The most distinctive residue of this site on the ribosomal processing cysteine protease Prp is an asparagine, a polar side chain set among the isoleucines and leucines of a largely helical surface. Our starting design, a 64-residue minibinder, lays two helices over that surface and hydrogen-bonds to it. Every structure and binding effect here is computed, not measured.

Target: MTKATFDYQIPESIRFEIVGHAHFAKKGQDIVCSAISTAVFTTLNLLDNILEKEQYQLNSDEQKGIIQYAIKEPHEIVIKIVDNLYRILAMIAEDYPNNLKLTKKIAQN

Starting binder: MSEEEFKEYLDDFVDDLDDMLEEYDDDDDDDDDDANPEVRLLRLLKINAENALEAMEEFFKEKA

In silico complex, binder last:
């Protein structure tokens, strides 16, 4: 099971975390894991082309399958990019709830 | 990956996904693709890649 958390609680910041995604490791029957990894990889490459290194922090641990990304003061287009990843993962989680658990944290009031 | 390399990768990926999706159209009796989870998954990946291409064009247009 992959767990994805998108955290918008801090004003003018975006954080997201993907845990339990398997990349490079064969799963035998896990087309869903491949799709999640592809969507995440595509987003990371897109952000790498758009963000300067001073604008974000990326922590990854291939063996634990952890990706942690934090962006401070994101441009409007960056916000759209992260929201797109959230929406894609949400549609995957709807069809495959046993493979992906998705959480979005927002500031209320 | 460089801007040009990433754009080319995404273009090729979209083409590959289109080819895969066309094979499902030929196999279905009643064109009920939305009921097939694998077809839905391929469509989501295509949408994600197309959205990434759009974002690249928008961002780099503003930098020019």

That asparagine is the target's Asn84. Substitutions are always in the binder, and the residues they contact are the target's unless stated otherwise. Each trial is made on, and compared with, the best design so far, which we call the template.

## Trial 1: Phe59→Leu

Phe59, late in the binder's second helix, rests against the target's Ile50 and Ile77. Per the model, Phe59→Leu probably impairs recognition of the target. The variant cannot be placed reliably, so its contacts are unknown. Leucine is still hydrophobic, but may be too small to replace the ring.

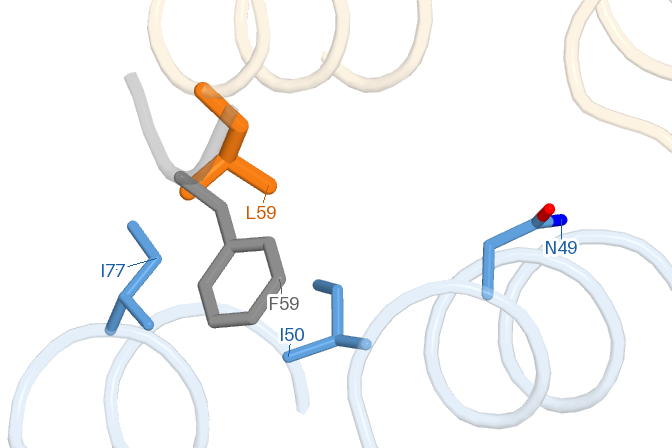
Phe59→Leu near Asn49, Ile50 and Ile77, with the old side chain gray, the new one orange and target residues blue. These views use one predicted model apiece and draw its polar contacts as dashes; the description keeps to bonds found in a majority of the models.

## Trial 2: Glu58→Lys

Next door, Glu58 leans on the target's Ile77. Following Glu58→Lys, the complex is predicted to be about equally stable, so the template stays. The lysine makes no lasting contact, which suggests that the glutamate contributes little at this stage.

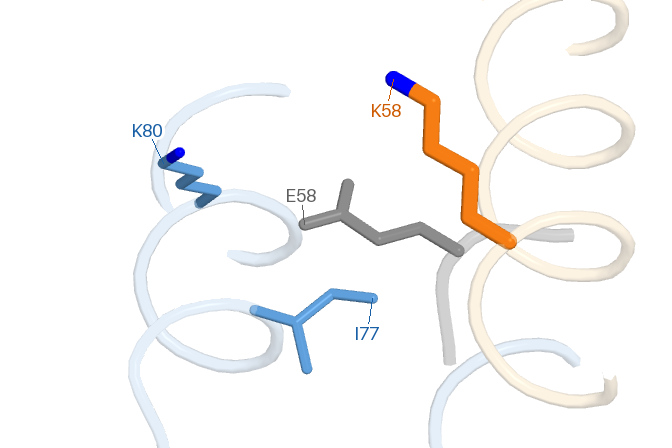
Glu58→Lys with the target's Ile77 and Lys80.

## Trial 3: Leu45→Thr/Met56→Ile

In the second helix, Leu45 covers the target's Ala35 and Thr38, while Met56 meets Leu46 and Asn49. Set against the template, the variant shows inferior predicted binding. No dependable pose emerges. Both replacements are shorter and branch close to the backbone, so either might fall short of the target.

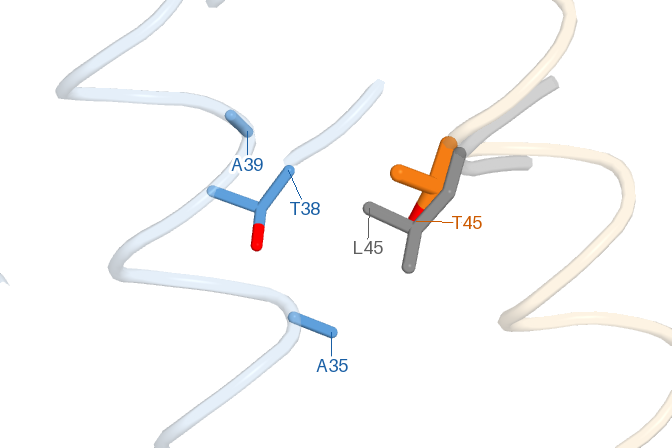
Leu45→Thr with the target's Ala35, Thr38 and Ala39.

## Trial 4: Glu3→Leu/Phe6→Ser/Met56→Asn

In the first helix, Glu3 has a backbone-mediated hydrogen bond with the target's Asn49, and Phe6 lies across Thr42, Asn45 and Leu46. Met56 also touches Leu46. The model suggests that these substitutions together impair recognition. The binding position is uncertain, but stripping two hydrophobic side chains from around Leu46 is a plausible cause.

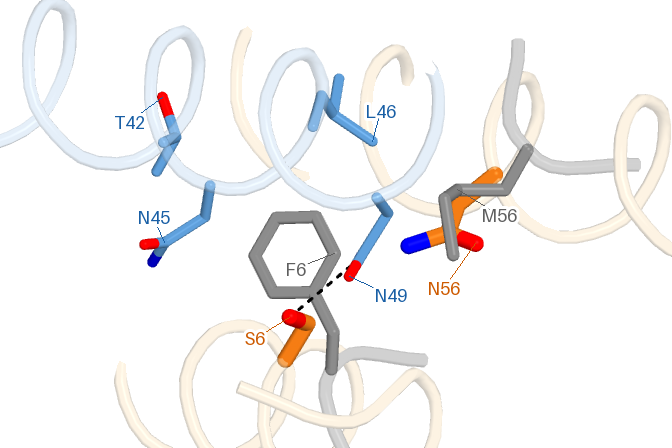
Phe6→Ser/Met56→Asn with the target's Thr42, Asn45, Leu46 and Asn49.

## Trial 5: Met56→Val

Now Met56, with its contacts to the target's Leu46 and Asn49, changes alone. Following Met56→Val, the modelled complex is less stable. Its geometry is unresolved too. Valine, isoleucine and asparagine all lack methionine's long, flexible reach, which may be what this position needs.

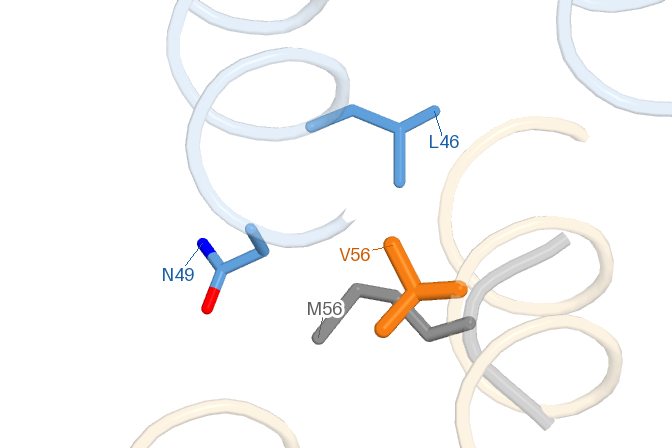
Met56→Val, laid onto the template's pose, with the target's Leu46 and Asn49.

## Trial 6: Leu41→Lys/Leu44→Asp/Phe59→His

Early in the second helix, Leu41 nestles among the target's Ile31, Ala35 and Ile92, and Leu44 touches Met91. Phe59 holds the far end, at Ile50 and Ile77. The variant's computed binding is inferior to the template's. No trustworthy pose results. Charged or polar groups probably fit poorly against these greasy partners, though the three effects cannot be separated.

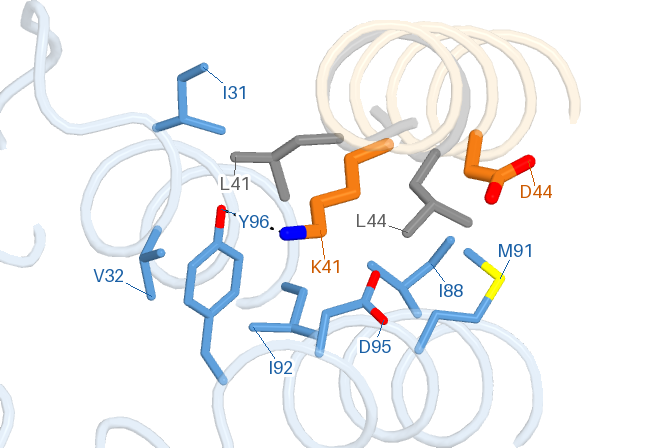
Leu41→Lys/Leu44→Asp with target residues including Ile31, Met91 and Ile92.

## Trial 7: Glu3→Lys/Leu10→Phe/Met20→Leu

All three positions are in the first helix: Glu3 bonds to the target's Asn49, Leu10 grazes Thr42, and Met20 has no regular partner. Per the model, the combination probably weakens recognition. The variant has no clear placement, and the sparse original contacts do not explain why.

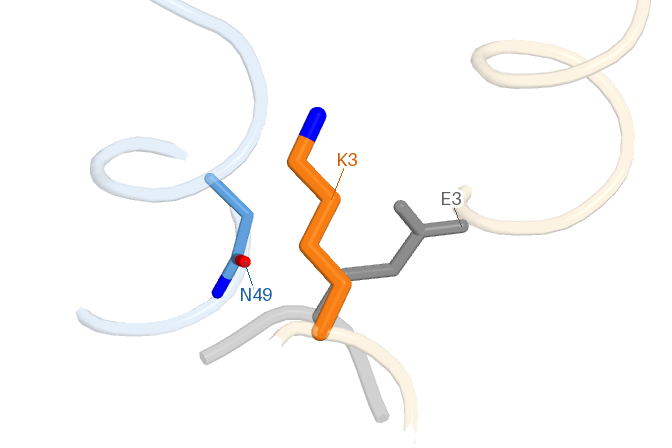
Glu3→Lys, laid onto the template's pose, beside the target's Asn49.

## Trial 8: Leu44→Lys/Ala52→Gly/Phe59→Leu

Leu44 meets the target's Met91, Ala52 brushes Thr42 and Leu46, and Phe59 sits on Ile50 and Ile77. After these substitutions, the complex is predicted to be less stable. Again the pose is in doubt. Phe59→Leu was unfavorable by itself and could suffice, while glycine may also loosen the helix.

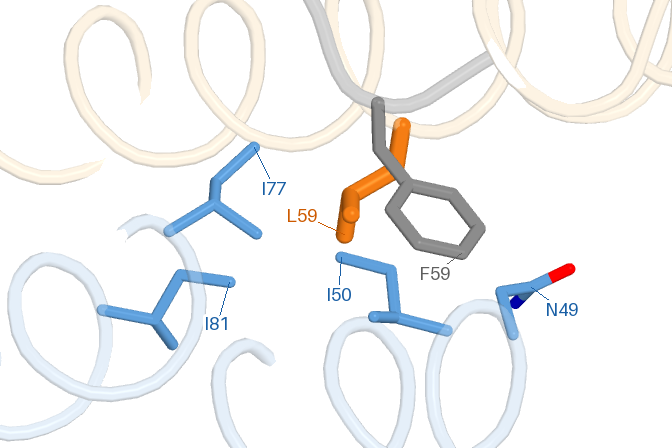
Phe59→Leu, laid onto the template's pose, with the target's Asn49, Ile50, Ile77 and Ile81.

## Trial 9: Asn48→Asp

Midway along the second helix, Asn48 hydrogen-bonds to the target's Asn84 and lies against Ile88. Compared with the template, the variant shows superior predicted binding, and Asp48 is carried forward. It keeps both contacts, while the binder's Met1 and Tyr9 now settle on the target's Phe41. A carboxylate of nearly the same shape may accept the hydrogen bond more strongly, though that does not directly explain the distant gains.

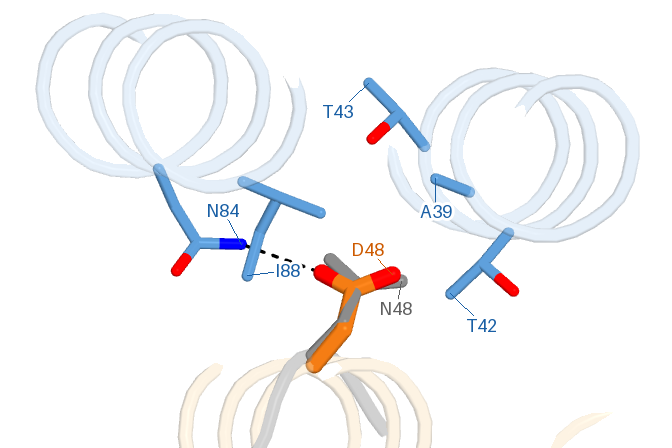
Asn48→Asp with target residues including Thr42, Asn84 and Ile88.

## Trial 10: Tyr9→Ala

Tyr9, in the first helix, now touches the target's Phe41. The model indicates that Tyr9→Ala probably impairs recognition. Alanine does not reach the target, and the binder's Met1 leaves Phe41 as well, although its Asn51 gains packing against the target's Asn84. The contact between aromatic side chains likely helps secure the first helix.

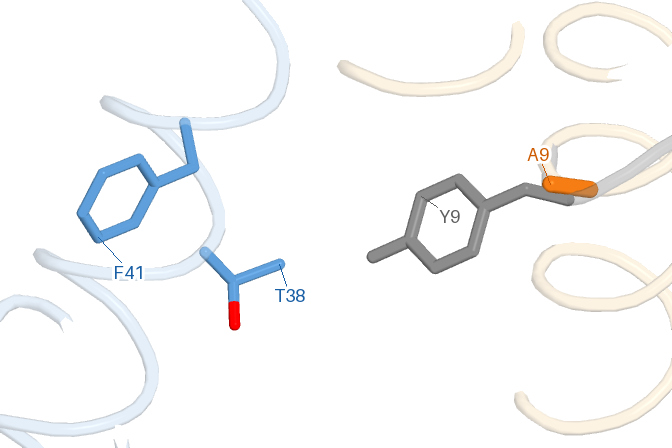
Tyr9→Ala with the target's Thr38 and Phe41.

## Trial 11: Leu17→Ala/Ala55→Phe

Leu17, in the first helix, has no consistent target contact, while Ala55, in the second, faces the target's Leu46 and Ile81. Following both substitutions, the modelled complex is more stable, and this becomes the template. Phe55 keeps those partners and extends to Ile77, Lys80 and Asn84, and the binder's Met1 gains a backbone hydrogen bond with Asn45. Ala17 stays off the interface. The ring plausibly fills space that alanine left empty, but neither change is tested alone.

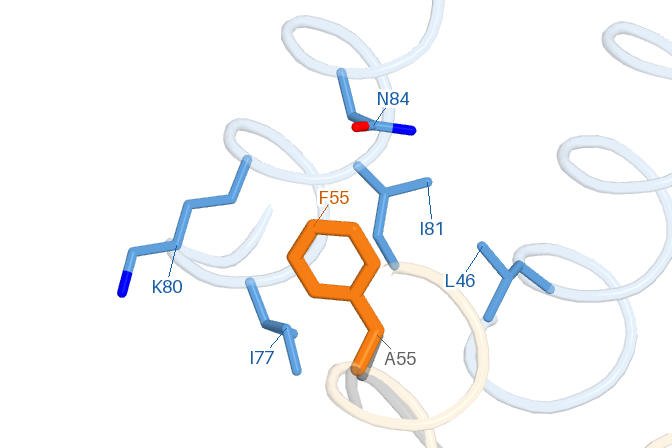
Ala55→Phe with the target's Leu46, Ile77, Lys80, Ile81 and Asn84.

## Trial 12: Phe6→His/Tyr9→Met/Leu10→Ile

Phe6 spans the target's Thr42, Asn45 and Leu46, Tyr9 rests on Phe41, and Leu10 skims Thr42. Set against the template, the variant's predicted binding is far inferior. His6 keeps Asn45 and Leu46 and hydrogen-bonds to Asn49, but gives up Thr42. Met9 and Ile10 make no sustained contact, and the binder's Met1 and Glu3 lose their hold. One new hydrogen bond apparently cannot offset so much lost contact along the first helix.

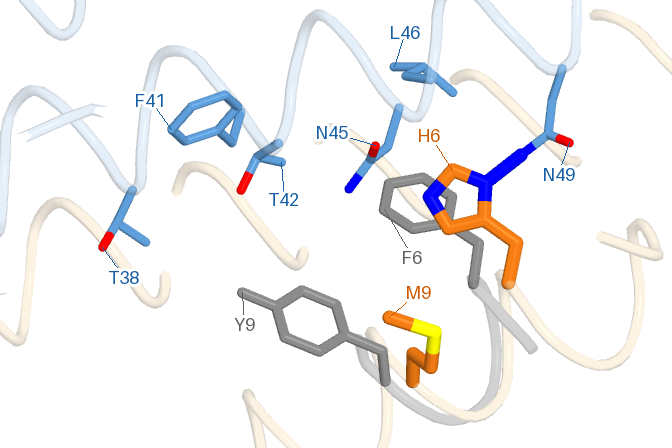
Phe6→His/Tyr9→Met with target residues including Phe41, Thr42, Leu46 and Asn49.

## Trial 13: Leu44→Ala/Phe60→Asp/Glu62→Leu

In this template, Leu44 touches the target's Ile88, Met91 and Ile92, Phe60 lies on Asn49, and Glu62 has no stable partner. Per the model, the trio probably enhances recognition, and all three are kept. Ala44 retains only Met91, Asp60 comes off the target, and Leu62 just brushes His75 and Ile77. Elsewhere, the binder's Pro37 gains Asp95, its Phe59 loses Ile77, and its Met1 loses the bond to Asn45. With so much contact given up, the interface offers no clear explanation.

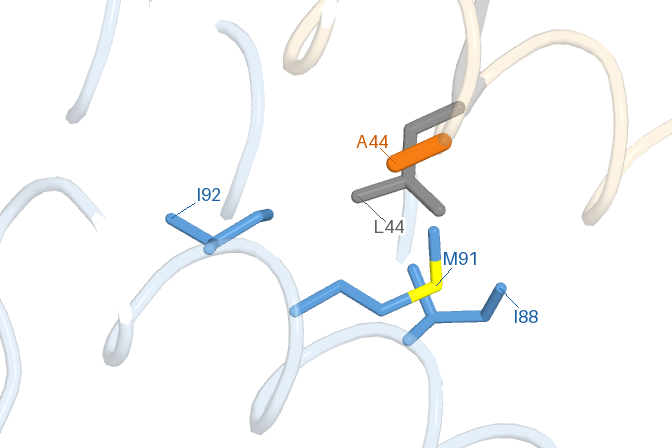
Leu44→Ala with the target's Ile88, Met91 and Ile92.

## Trial 14: Pro37→Tyr/Arg40→Met/Leu62→Lys

At the start of the second helix, Pro37 meets the target's Asp95 and Tyr96, and Arg40 forms a salt bridge with Asp95. Leu62 lightly touches His75 and Ile77. With these substitutions, the complex is predicted to be less stable. Tyr37 keeps proline's partners and the binder's Ile47 picks up Ile88, but Met40 only grazes Asp95, and Lys62 only grazes Glu76. The missing salt bridge is a likely, though unisolated, cause.

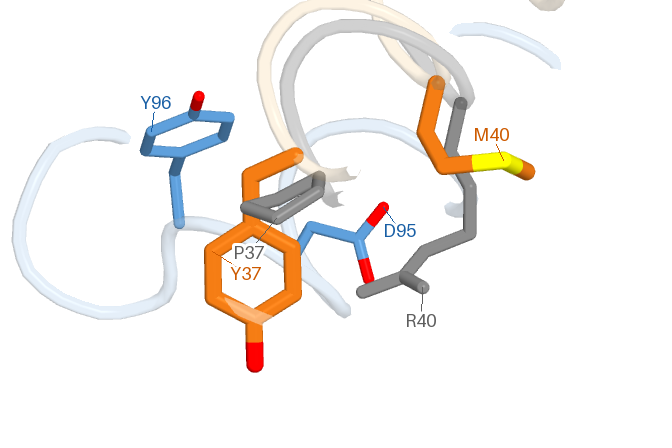
Pro37→Tyr/Arg40→Met with the target's Asp95 and Tyr96.

## Trial 15: Asp48→Glu/Glu58→Gly

Asp48 bonds to the target's Asn84 and touches Ile88. Glu58 lies on Ile77 and now forms a salt bridge with Lys80. The variant's modelled binding is inferior to the template's. The longer Glu48 keeps Ile88 and reaches Ala39 and Thr42, but hydrogen-bonds to Thr43 instead of Asn84. Gly58 loses both partners, and smaller contacts shift elsewhere. The redirected bond, the lost bridge or glycine's flexibility could each be responsible.

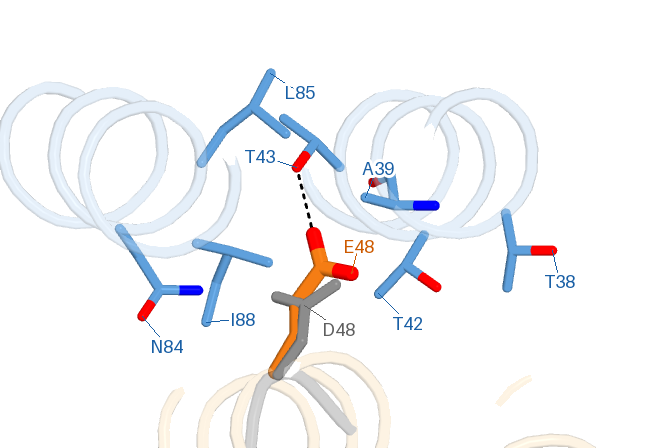
Asp48→Glu with target residues including Ala39, Thr42, Thr43, Asn84 and Ile88.

## Trial 16: Asn51→Tyr

A helical turn beyond Asp48, Asn51 also hydrogen-bonds to the target's Asn84. Per the model, Asn51→Tyr probably impairs recognition. The tyrosine presses against Asn84 without bonding to it, suggesting that bulk cannot replace a well-placed polar group here.

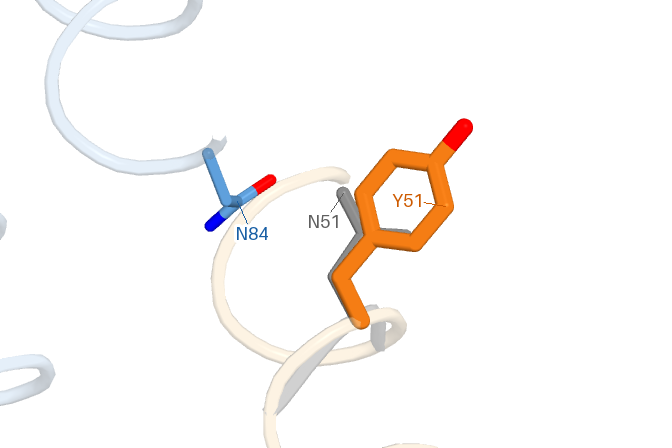
Asn51→Tyr beside the target's Asn84.

## What the target wants

The best design comes from trial 13 and carries Leu17→Ala/Leu44→Ala/Asn48→Asp/Ala55→Phe/Phe60→Asp/Glu62→Leu. Its predicted binding is far better than the starting design's, and its interface is modelled with confidence.

Final binder: MSEEEFKEYLDDFVDDADDMLEEYDDDDDDDDDDANPEVRLLRALKIDAENALEFMEEFDKLKA

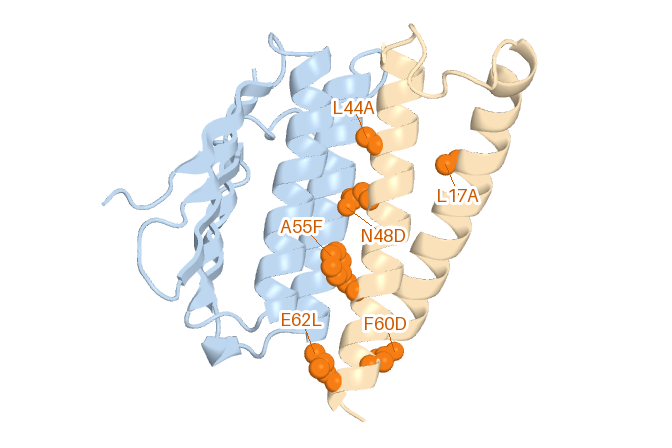
The final complex, with the target pale blue, the binder pale orange and side chains that differ from the start as orange spheres.

The predictions favor short hydrogen-bonding partners for the target's Asn84: aspartate at binder position 48 and asparagine at 51. Around them, they favor hydrophobic cover, with the binder's Phe55 over Leu46 and Ile81, its Met56 reaching Leu46 and Asn49, and its Phe59 on Ile50. On the first helix, they favor Tyr9 against the target's Phe41 and, less directly, Phe6 across Thr42, Asn45 and Leu46.

Designs with multiple changes give weaker support for keeping the binder's Leu41 and Leu45 near the target's Ala35, and its Arg40 paired with Asp95. Position 44 can be as small as alanine, and position 60 needs no ring. The predictions argue against shrinking the side chains at 9, 56 or 59, placing bulky groups at 51 and, more tentatively, lengthening the acid at 48 or putting charges at 41 and 44.